# Minibinder mutants against L-threonylcarbamoyladenylate synthase

The target is L-threonylcarbamoyladenylate synthase from Mycoplasmatota.

Target sequence: MEIRVEDLLKKNLKKEVIIFQTDTVYGIGCKIDNLEGVERIYEIKKRDGKKPLAVLCANLGQVKSIVSDFSLGQEFTKYWPGALTLIMPKNKLIGDFITSGYNTVGVRIPNDKIALSILEKFGPMAVTSLNLSTEPAILKYNDCLEYLEQVDYLVKGIDLNSISSTVYDCINKRTLRNGEIKIN

Starting binder: MNFTPEAHEELLELFGDDYLEVVKKHGLYSGEAAANLLQAYKEYPKSSGDPKEVLEEIAEILSRIKDYV

Here is the predicted structure of the unmutated complex.
Amino acid sequence: MEIRVEDLLKKNLKKEVIIFQTDTVYGIGCKIDNLEGVERIYEIKKRDGKKPLAVLCANLGQVKSIVSDFSLGQEFTKYWPGALTLIMPKNKLIGDFITSGYNTVGVRIPNDKIALSILEKFGPMAVTSLNLSTEPAILKYNDCLEYLEQVDYLVKGIDLNSISSTVYDCINKRTLRNGEIKIN
Amino acid sequence: MNFTPEAHEELLELFGDDYLEVVKKHGLYSGEAAANLLQAYKEYPKSSGDPKEVLEEIAEILSRIKDYV
């Protein structure tokens, strides 16, 4: 169903899959303990192979709860909230079903009031871009309506006009994807 | 971000058809993907590995993170 964020925040999320805006592109996500939700996301995106999901957090406390060596990323947290995803070693709270068996997790604190309010209320969420594997990420709210019957909630939002985040590998100390934020 | 036709051309000069095979295998068709691939290749730690194998490894990593928001 379509829902305003104010009404979503009155719910108790468990197994739900939701679509919501970020400061970059529209995301589809679920709580990090929701194995069924992650499986639904892969089915919705019609992916032949399973690729890791990133984890969005509301604050550094949530980030620290899901990574095993926060010191590797600490100098880059000055860019948060913002369009920077840091790859760090995961801790045991992040199941292999999120990371596709890899020992790392991509983590970000988004610079978006709607996304932050959701993450603050419900905790860290496994999130990926809303698109089929061969299509660009969705920026316009009305394009999300194509997925309305496949998700529990589509959070009302605005049309976006940005690109996906910069991705920095804190372990190997290199940029994997260039977004708007530049790491020097 | 920036389209860099120079990155695509440089990857073709360095790798020829091997680059095109990697692009096709991993779905890395945008100029943005080419720029990221070239940058990551140039920043990759020196090793005894074959340059084609290094390119393949980086492309797999980029494909892995493609859908991060």

All structures and binding effects here are computed predictions, not experimental measurements.

## Mutant 1

Do the binder replacements Glu43→Lys, Ile61→Val and Tyr68→Phe give a stronger binder, a weaker binder or no change?

Prediction: No change. In the binder's tail, Phe68 keeps tyrosine's contacts with target Leu53, Ala54, Thr85 and Val167, suggesting that the hydroxyl is dispensable. Val61 in helix 4 still meets target Leu176, and position 43 stays peripheral. The starting design remains the parent sequence.

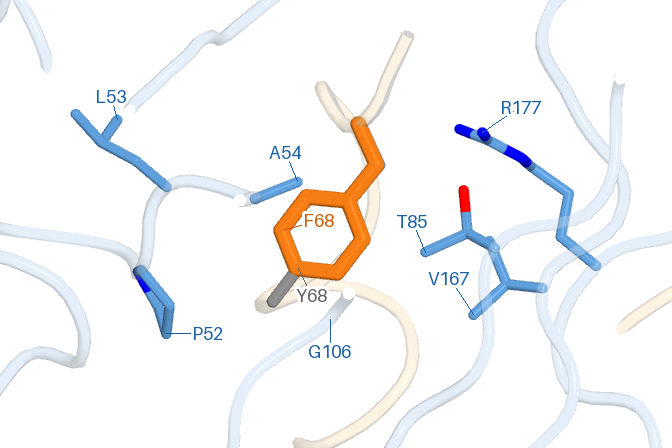
Tyr68→Phe near target Leu53, Ala54, Thr85 and Val167, with the old side chain gray, the new one orange and target residues blue. Each close-up shows one of several predicted models, with close polar atoms joined by dashes; a bond that most other predictions lack is treated as absent in the text.

## Mutant 2

Is binding worse or better with Asn36→Gln and Ile61→Lys?

Prediction: Better. In helix 3, the longer Gln36 trades one hydrogen bond to target Asn178 for packing against it, while still bonding to its backbone. Lys61 keeps the contact with target Leu176, though its charge lies near target Arg174. Either replacement could be responsible, and both enter the parent sequence.

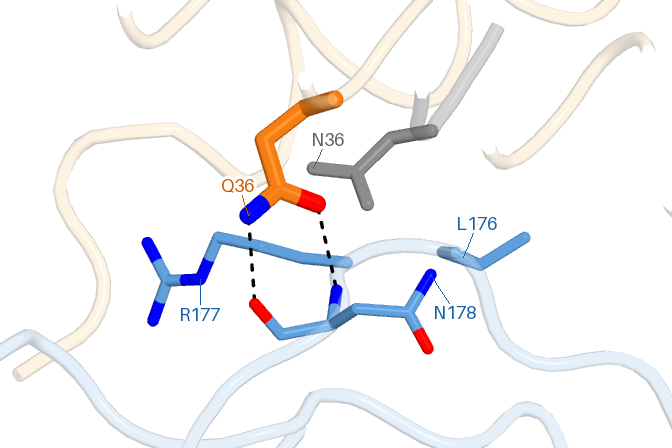
Asn36→Gln beside target Leu176, Arg177 and Asn178.

## Mutant 3

Do Gln36→Glu and Leu62→Phe affect how the binder binds?

Prediction: They seem to, and binding weakens greatly. Glu36 loses its hold on target Arg177 and Asn178, perhaps because a carboxylate cannot donate a hydrogen bond as an amide does. Binder Gln39 also leaves target Asn178. In helix 4, Phe62 leans on target Leu176 instead of Arg177. The parent sequence stays.

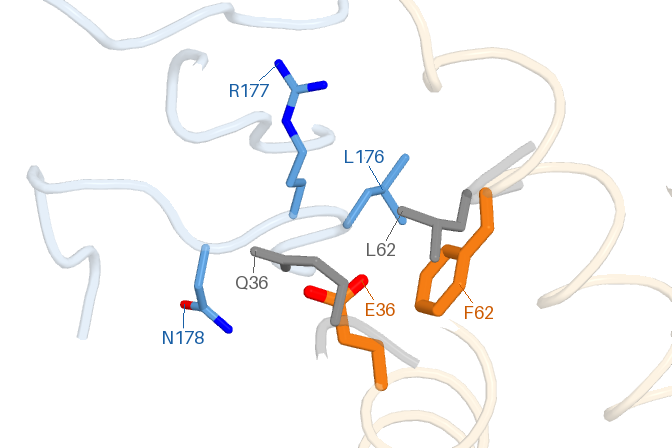
Gln36→Glu and Leu62→Phe near target Leu176, Arg177 and Asn178.

## Mutant 4

Is the mutant with Gln36→Met and Arg64→Met a stronger or weaker binder than the parent sequence?

Prediction: Much weaker, so it is dropped. Met36 touches target Arg177 but has no amide to bond with the backbone of Asn178. Met64 in helix 4 still rests against target Pro52 and Tyr102, without arginine's charge. Losing either polar group could matter.

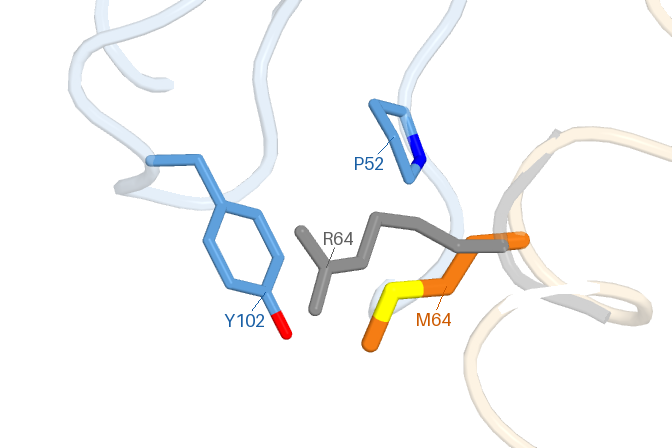
Arg64→Met beside target Pro52 and Tyr102.

## Mutant 5

In which direction do Arg64→Lys and Lys66→Met shift affinity?

Prediction: Upward; affinity likely rises. Lys64 keeps arginine's packing and adds a hydrogen bond from its backbone to target Arg47. In the tail, Met66 gives up a bond to target Ser133 but removes a positive charge near Arg47, which may relieve repulsion. Both replacements are carried forward.

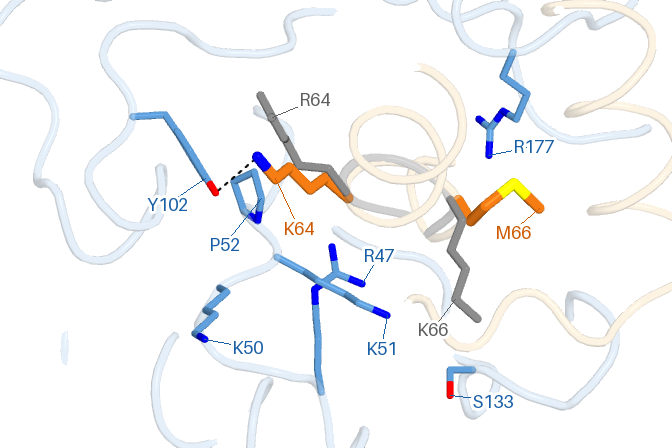
Arg64→Lys and Lys66→Met among target Arg47, Pro52, Tyr102, Ser133 and Arg177.

## Mutant 6

Do Thr4→Asn and Lys24→Glu make the binder stronger, weaker or no different?

Prediction: No different. Neither position 4, in the opening loop, nor position 24, in helix 2, has a lasting target contact before or after, which probably explains why even a charge reversal is tolerated. The parent sequence stands.

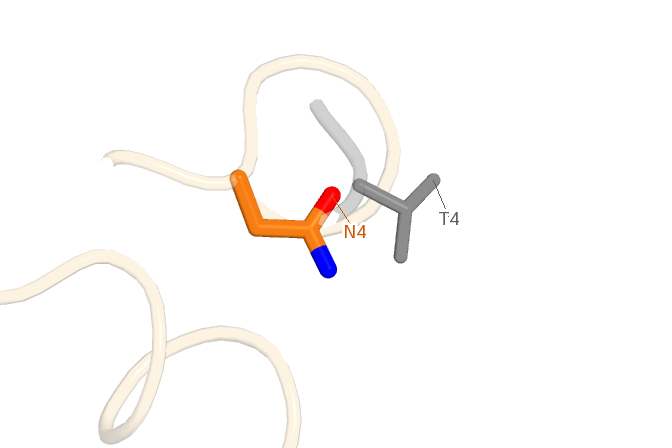
Thr4→Asn, with no target residue close enough to draw.

## Mutant 7

Is binding worse or better with Ser30→Thr, Asp50→Glu and Ile65→Val?

Prediction: Neither; about unchanged. Val65, at the end of helix 4, loses isoleucine's packing against target Arg177 but keeps Val167 and Leu176, so a smaller hydrophobic group seems sufficient. Of the binder's two loop replacements, Thr30 only grazes the target and Glu50 stays clear. None is adopted.

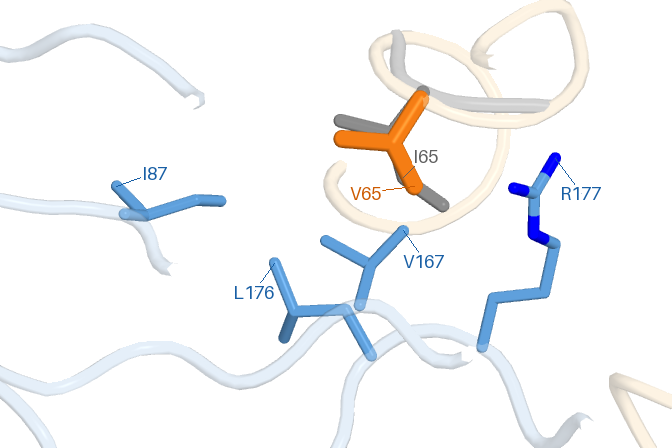
Ile65→Val near target Ile87, Val167, Leu176 and Arg177.

## Mutant 8

Do Ser30→Thr and Ile65→Val on their own affect binding?

Prediction: They don't appear to. Val65 behaves as before. Thr30 now lies against target Glu135, and binder Tyr29 against target Thr134, but these added loop contacts bring no net gain. The parent sequence is kept.

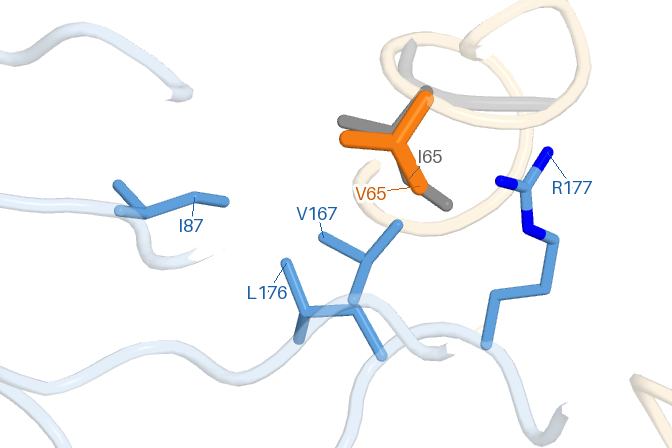
Ile65→Val with target Ile87, Val167, Leu176 and Arg177 around it.

## Mutant 9

Is the mutant with Gln39→Tyr, Asp67→Gly and Val69→Ser stronger or weaker than the parent sequence?

Prediction: Much weaker, and it is set aside. In the tail, Gly67 keeps its backbone bonds but forfeits aspartate's salt bridges to target Lys45 and Arg47. Ser69 bonds with target Thr24 and Arg108, yet abandons valine's packing against Val25, Leu56 and Val127, a pocket that probably prefers a nonpolar group. Tyr39 in helix 3 also loses a hydrogen bond to target Asn178. The three effects cannot be separated.

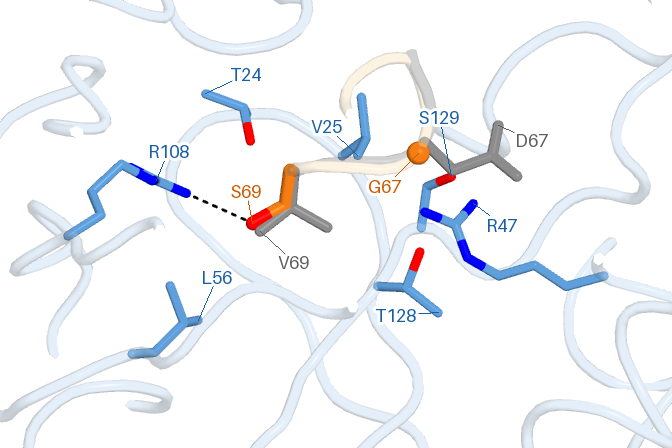
Val69→Ser and Asp67→Gly among target Thr24, Val25, Arg47, Leu56 and Arg108.

## Mutant 10

Which way do Asp50→Glu and Ile65→Val move affinity?

Prediction: Neither direction; affinity is likely unchanged. Position 50 remains out of contact, while Val65 again holds target Val167 and Leu176 and keeps its backbone bond to Arg177. The lost methyl group appears to cost little. The parent sequence stays.

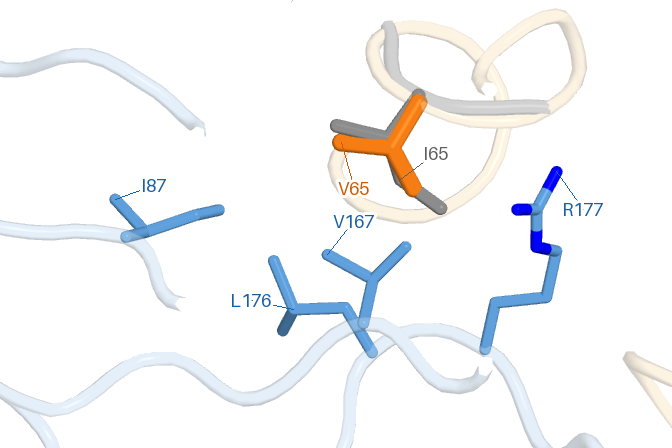
Ile65→Val beside target Val167, Leu176 and Arg177.

## Mutant 11

Do Gln36→Asn and Tyr44→Arg give a stronger binder, a weaker binder or no change?

Prediction: A weaker binder. The shorter Asn36 still bonds to the backbone of target Asn178 but no longer packs against that residue. In the loop after helix 3, Arg44 loses tyrosine's contact with target Arg174, plausibly through charge repulsion. Neither replacement is kept.

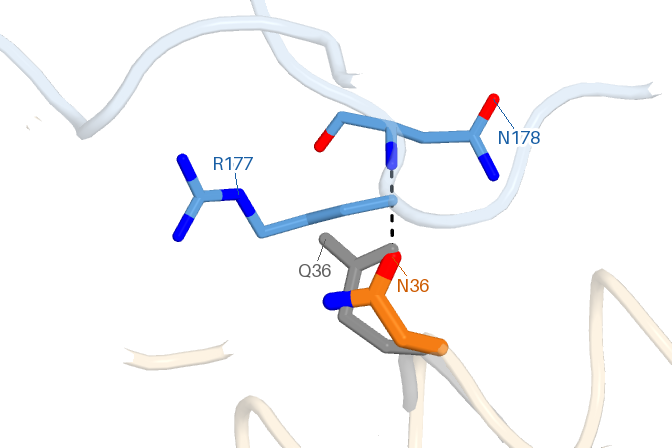
Gln36→Asn beside target Arg177 and Asn178.

## Mutant 12

Is binding worse or better with Glu43→Gln and Met66→Ala?

Prediction: Far worse. Gln43 in helix 3 skims target Thr175 and Asn178 just as glutamate does, and Ala66 preserves the backbone bond to target Arg177. A few contacts slip elsewhere, including binder Lys64 with target Arg47, but they do not readily explain so large a drop. The parent sequence remains.

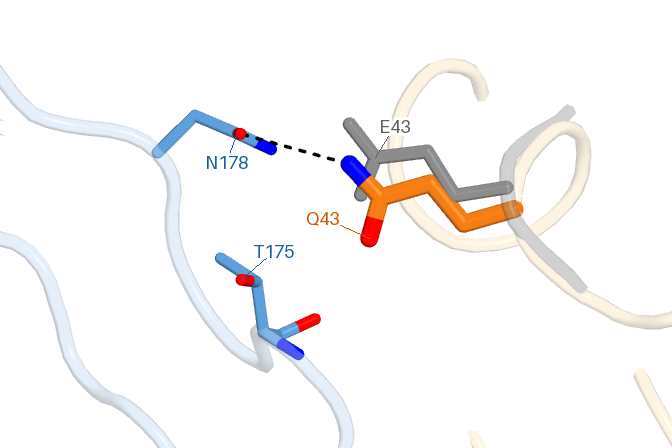
Glu43→Gln near target Thr175 and Asn178.

## Mutant 13

Do Gln36→Ser and Leu62→Met affect binding?

Prediction: They seem to, with binding much weakened. Ser36 retains the bond to the backbone of target Asn178 but loses the packing against Arg177 and Asn178, hinting that this bond alone is insufficient. Met62, like the leucine it replaces here, makes only glancing contact. The mutant is dropped.

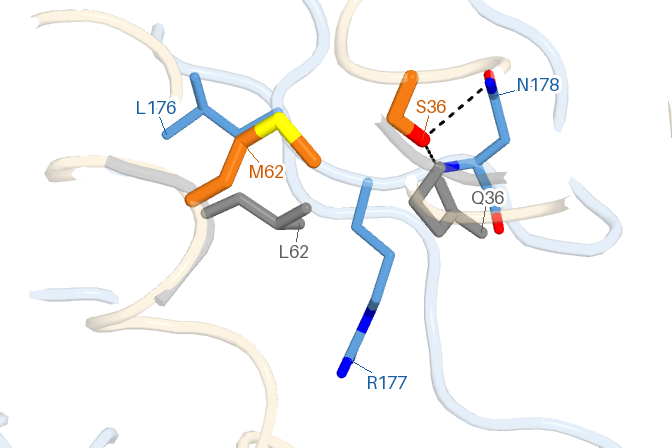
Gln36→Ser and Leu62→Met near target Leu176, Arg177 and Asn178.

## Mutant 14

Is the mutant with Lys61→Asn and Tyr68→Asp stronger or weaker than the parent sequence?

Prediction: Far weaker. Asn61 still touches target Leu176, but Asp68 loses the ring's contacts with target Pro52, Leu53 and Val167, packing only against Ala54. A small charged group probably suits this largely nonpolar surface poorly. The parent sequence is retained.

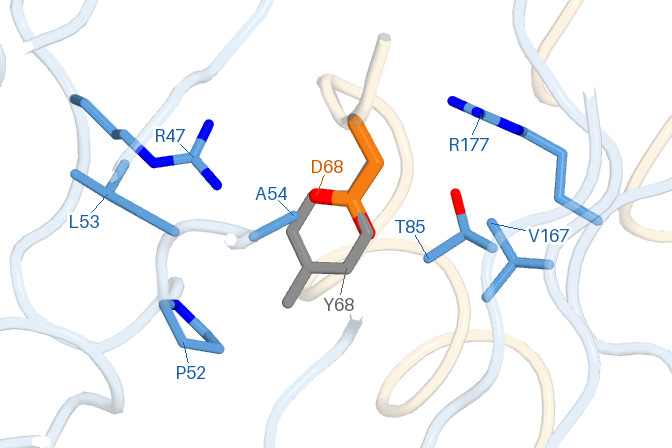
Tyr68→Asp among target Pro52, Leu53, Ala54, Thr85 and Val167.

## Mutant 15

In which direction do Gln36→Glu and Ile65→His shift affinity?

Prediction: Sharply downward, with no reliable binding position found, so the new contacts are unknown. The mutant removes the amide that bonds to target Asn178 and puts a polar ring where isoleucine meets target Val167 and Leu176. Either could be damaging, and neither is kept.

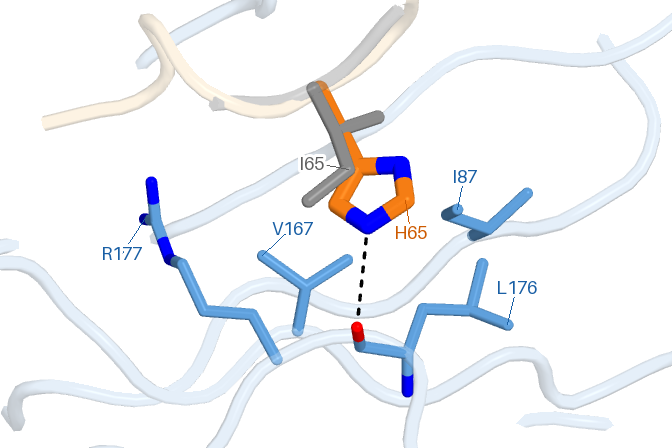
Ile65→His near target Ile87, Val167, Leu176 and Arg177.

## Mutant 16

Do Gly31→Ile, Lys64→Arg and Ile65→Val make the binder stronger, weaker or no different?

Prediction: Stronger. The restored Arg64 trades the backbone bond to target Arg47 for a hydrogen bond to Tyr102, keeping its packing. Ile31 in helix 3 has no lasting target contact, so any effect is presumably indirect. Val65 keeps target Val167 and Leu176, as in earlier mutants with unchanged predictions. The gain belongs to the combination, and all three enter the parent sequence.

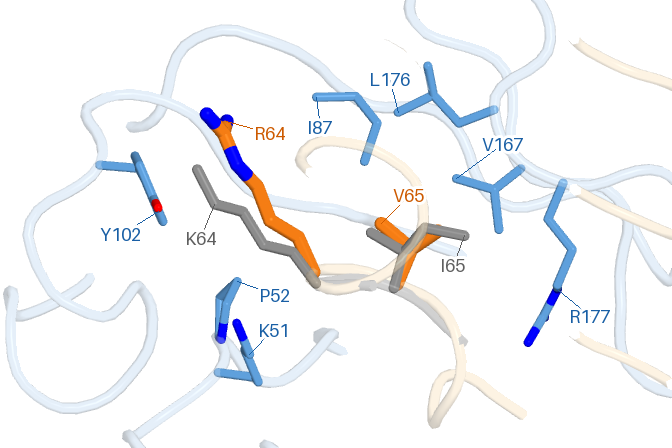
Lys64→Arg and Ile65→Val near target Pro52, Tyr102, Val167 and Leu176.

## Mutant 17

Is binding worse or better with Ser63→Arg and Val65→Glu?

Prediction: Far worse, and the binder cannot be placed with confidence. Ser63 in helix 4 bonds with target Arg47 and Lys51, which might repel an arginine. Glu65 would bring a charge against the nonpolar target Val167 and Leu176. Both explanations are inferred from the parent sequence, which stays.

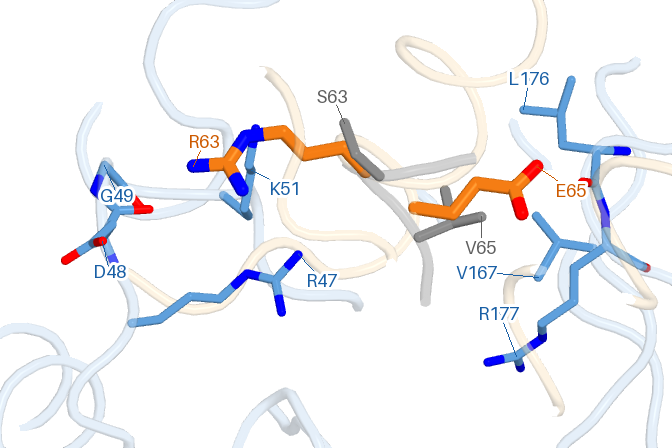
Ser63→Arg and Val65→Glu laid onto the earlier design's pose, near target Arg47, Lys51, Val167 and Leu176.

## What does this target want from a binder?

The best design is mutant 16, carrying Gly31→Ile, Asn36→Gln, Ile61→Lys, Ile65→Val and Lys66→Met. It has a confidently modelled interface and is predicted to bind far better than the starting design.

Final binder: MNFTPEAHEELLELFGDDYLEVVKKHGLYSIEAAAQLLQAYKEYPKSSGDPKEVLEEIAEKLSRVMDYV

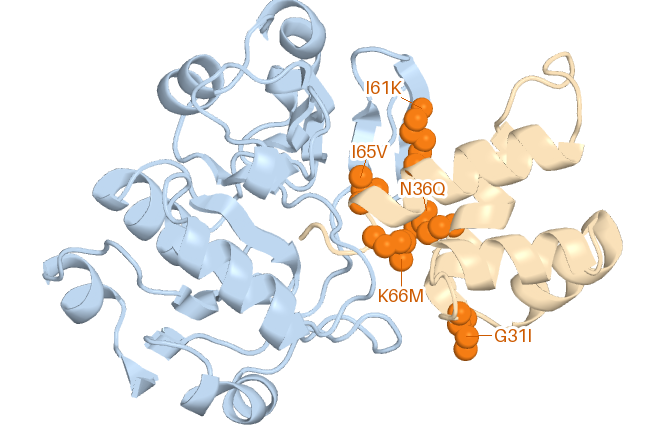
The final complex, with the target pale blue, the binder pale orange and side chains that differ from the start as orange spheres.

Most replacements were tested in combination, so preferences at single positions are inferences. The binder's tail and the end of helix 4 carry much of the interface. There the predictions favor Val or Ile at 65 against target Val167 and Leu176, Asp at 67 between target Lys45 and Arg47, an aromatic ring at 68 over target Leu53 and Ala54, and Val at 69 in the pocket of target Val25, Leu56 and Val127.

Around these, they favor Gln at 36 and 39 against target Asn178, Tyr at 44 against target Arg174, Ser at 63 beside target Lys51, Arg or Lys at 64 on target Pro52 and Tyr102, and Met at 66. Position 61 reaches target Leu176 with varied side chains.

The predictions disfavor polar or charged groups at 65, 68 and 69, removing the charge at 67, shortening Gln36 or losing its amide, and arginine at 44 or 63, beside the target's own positive charges.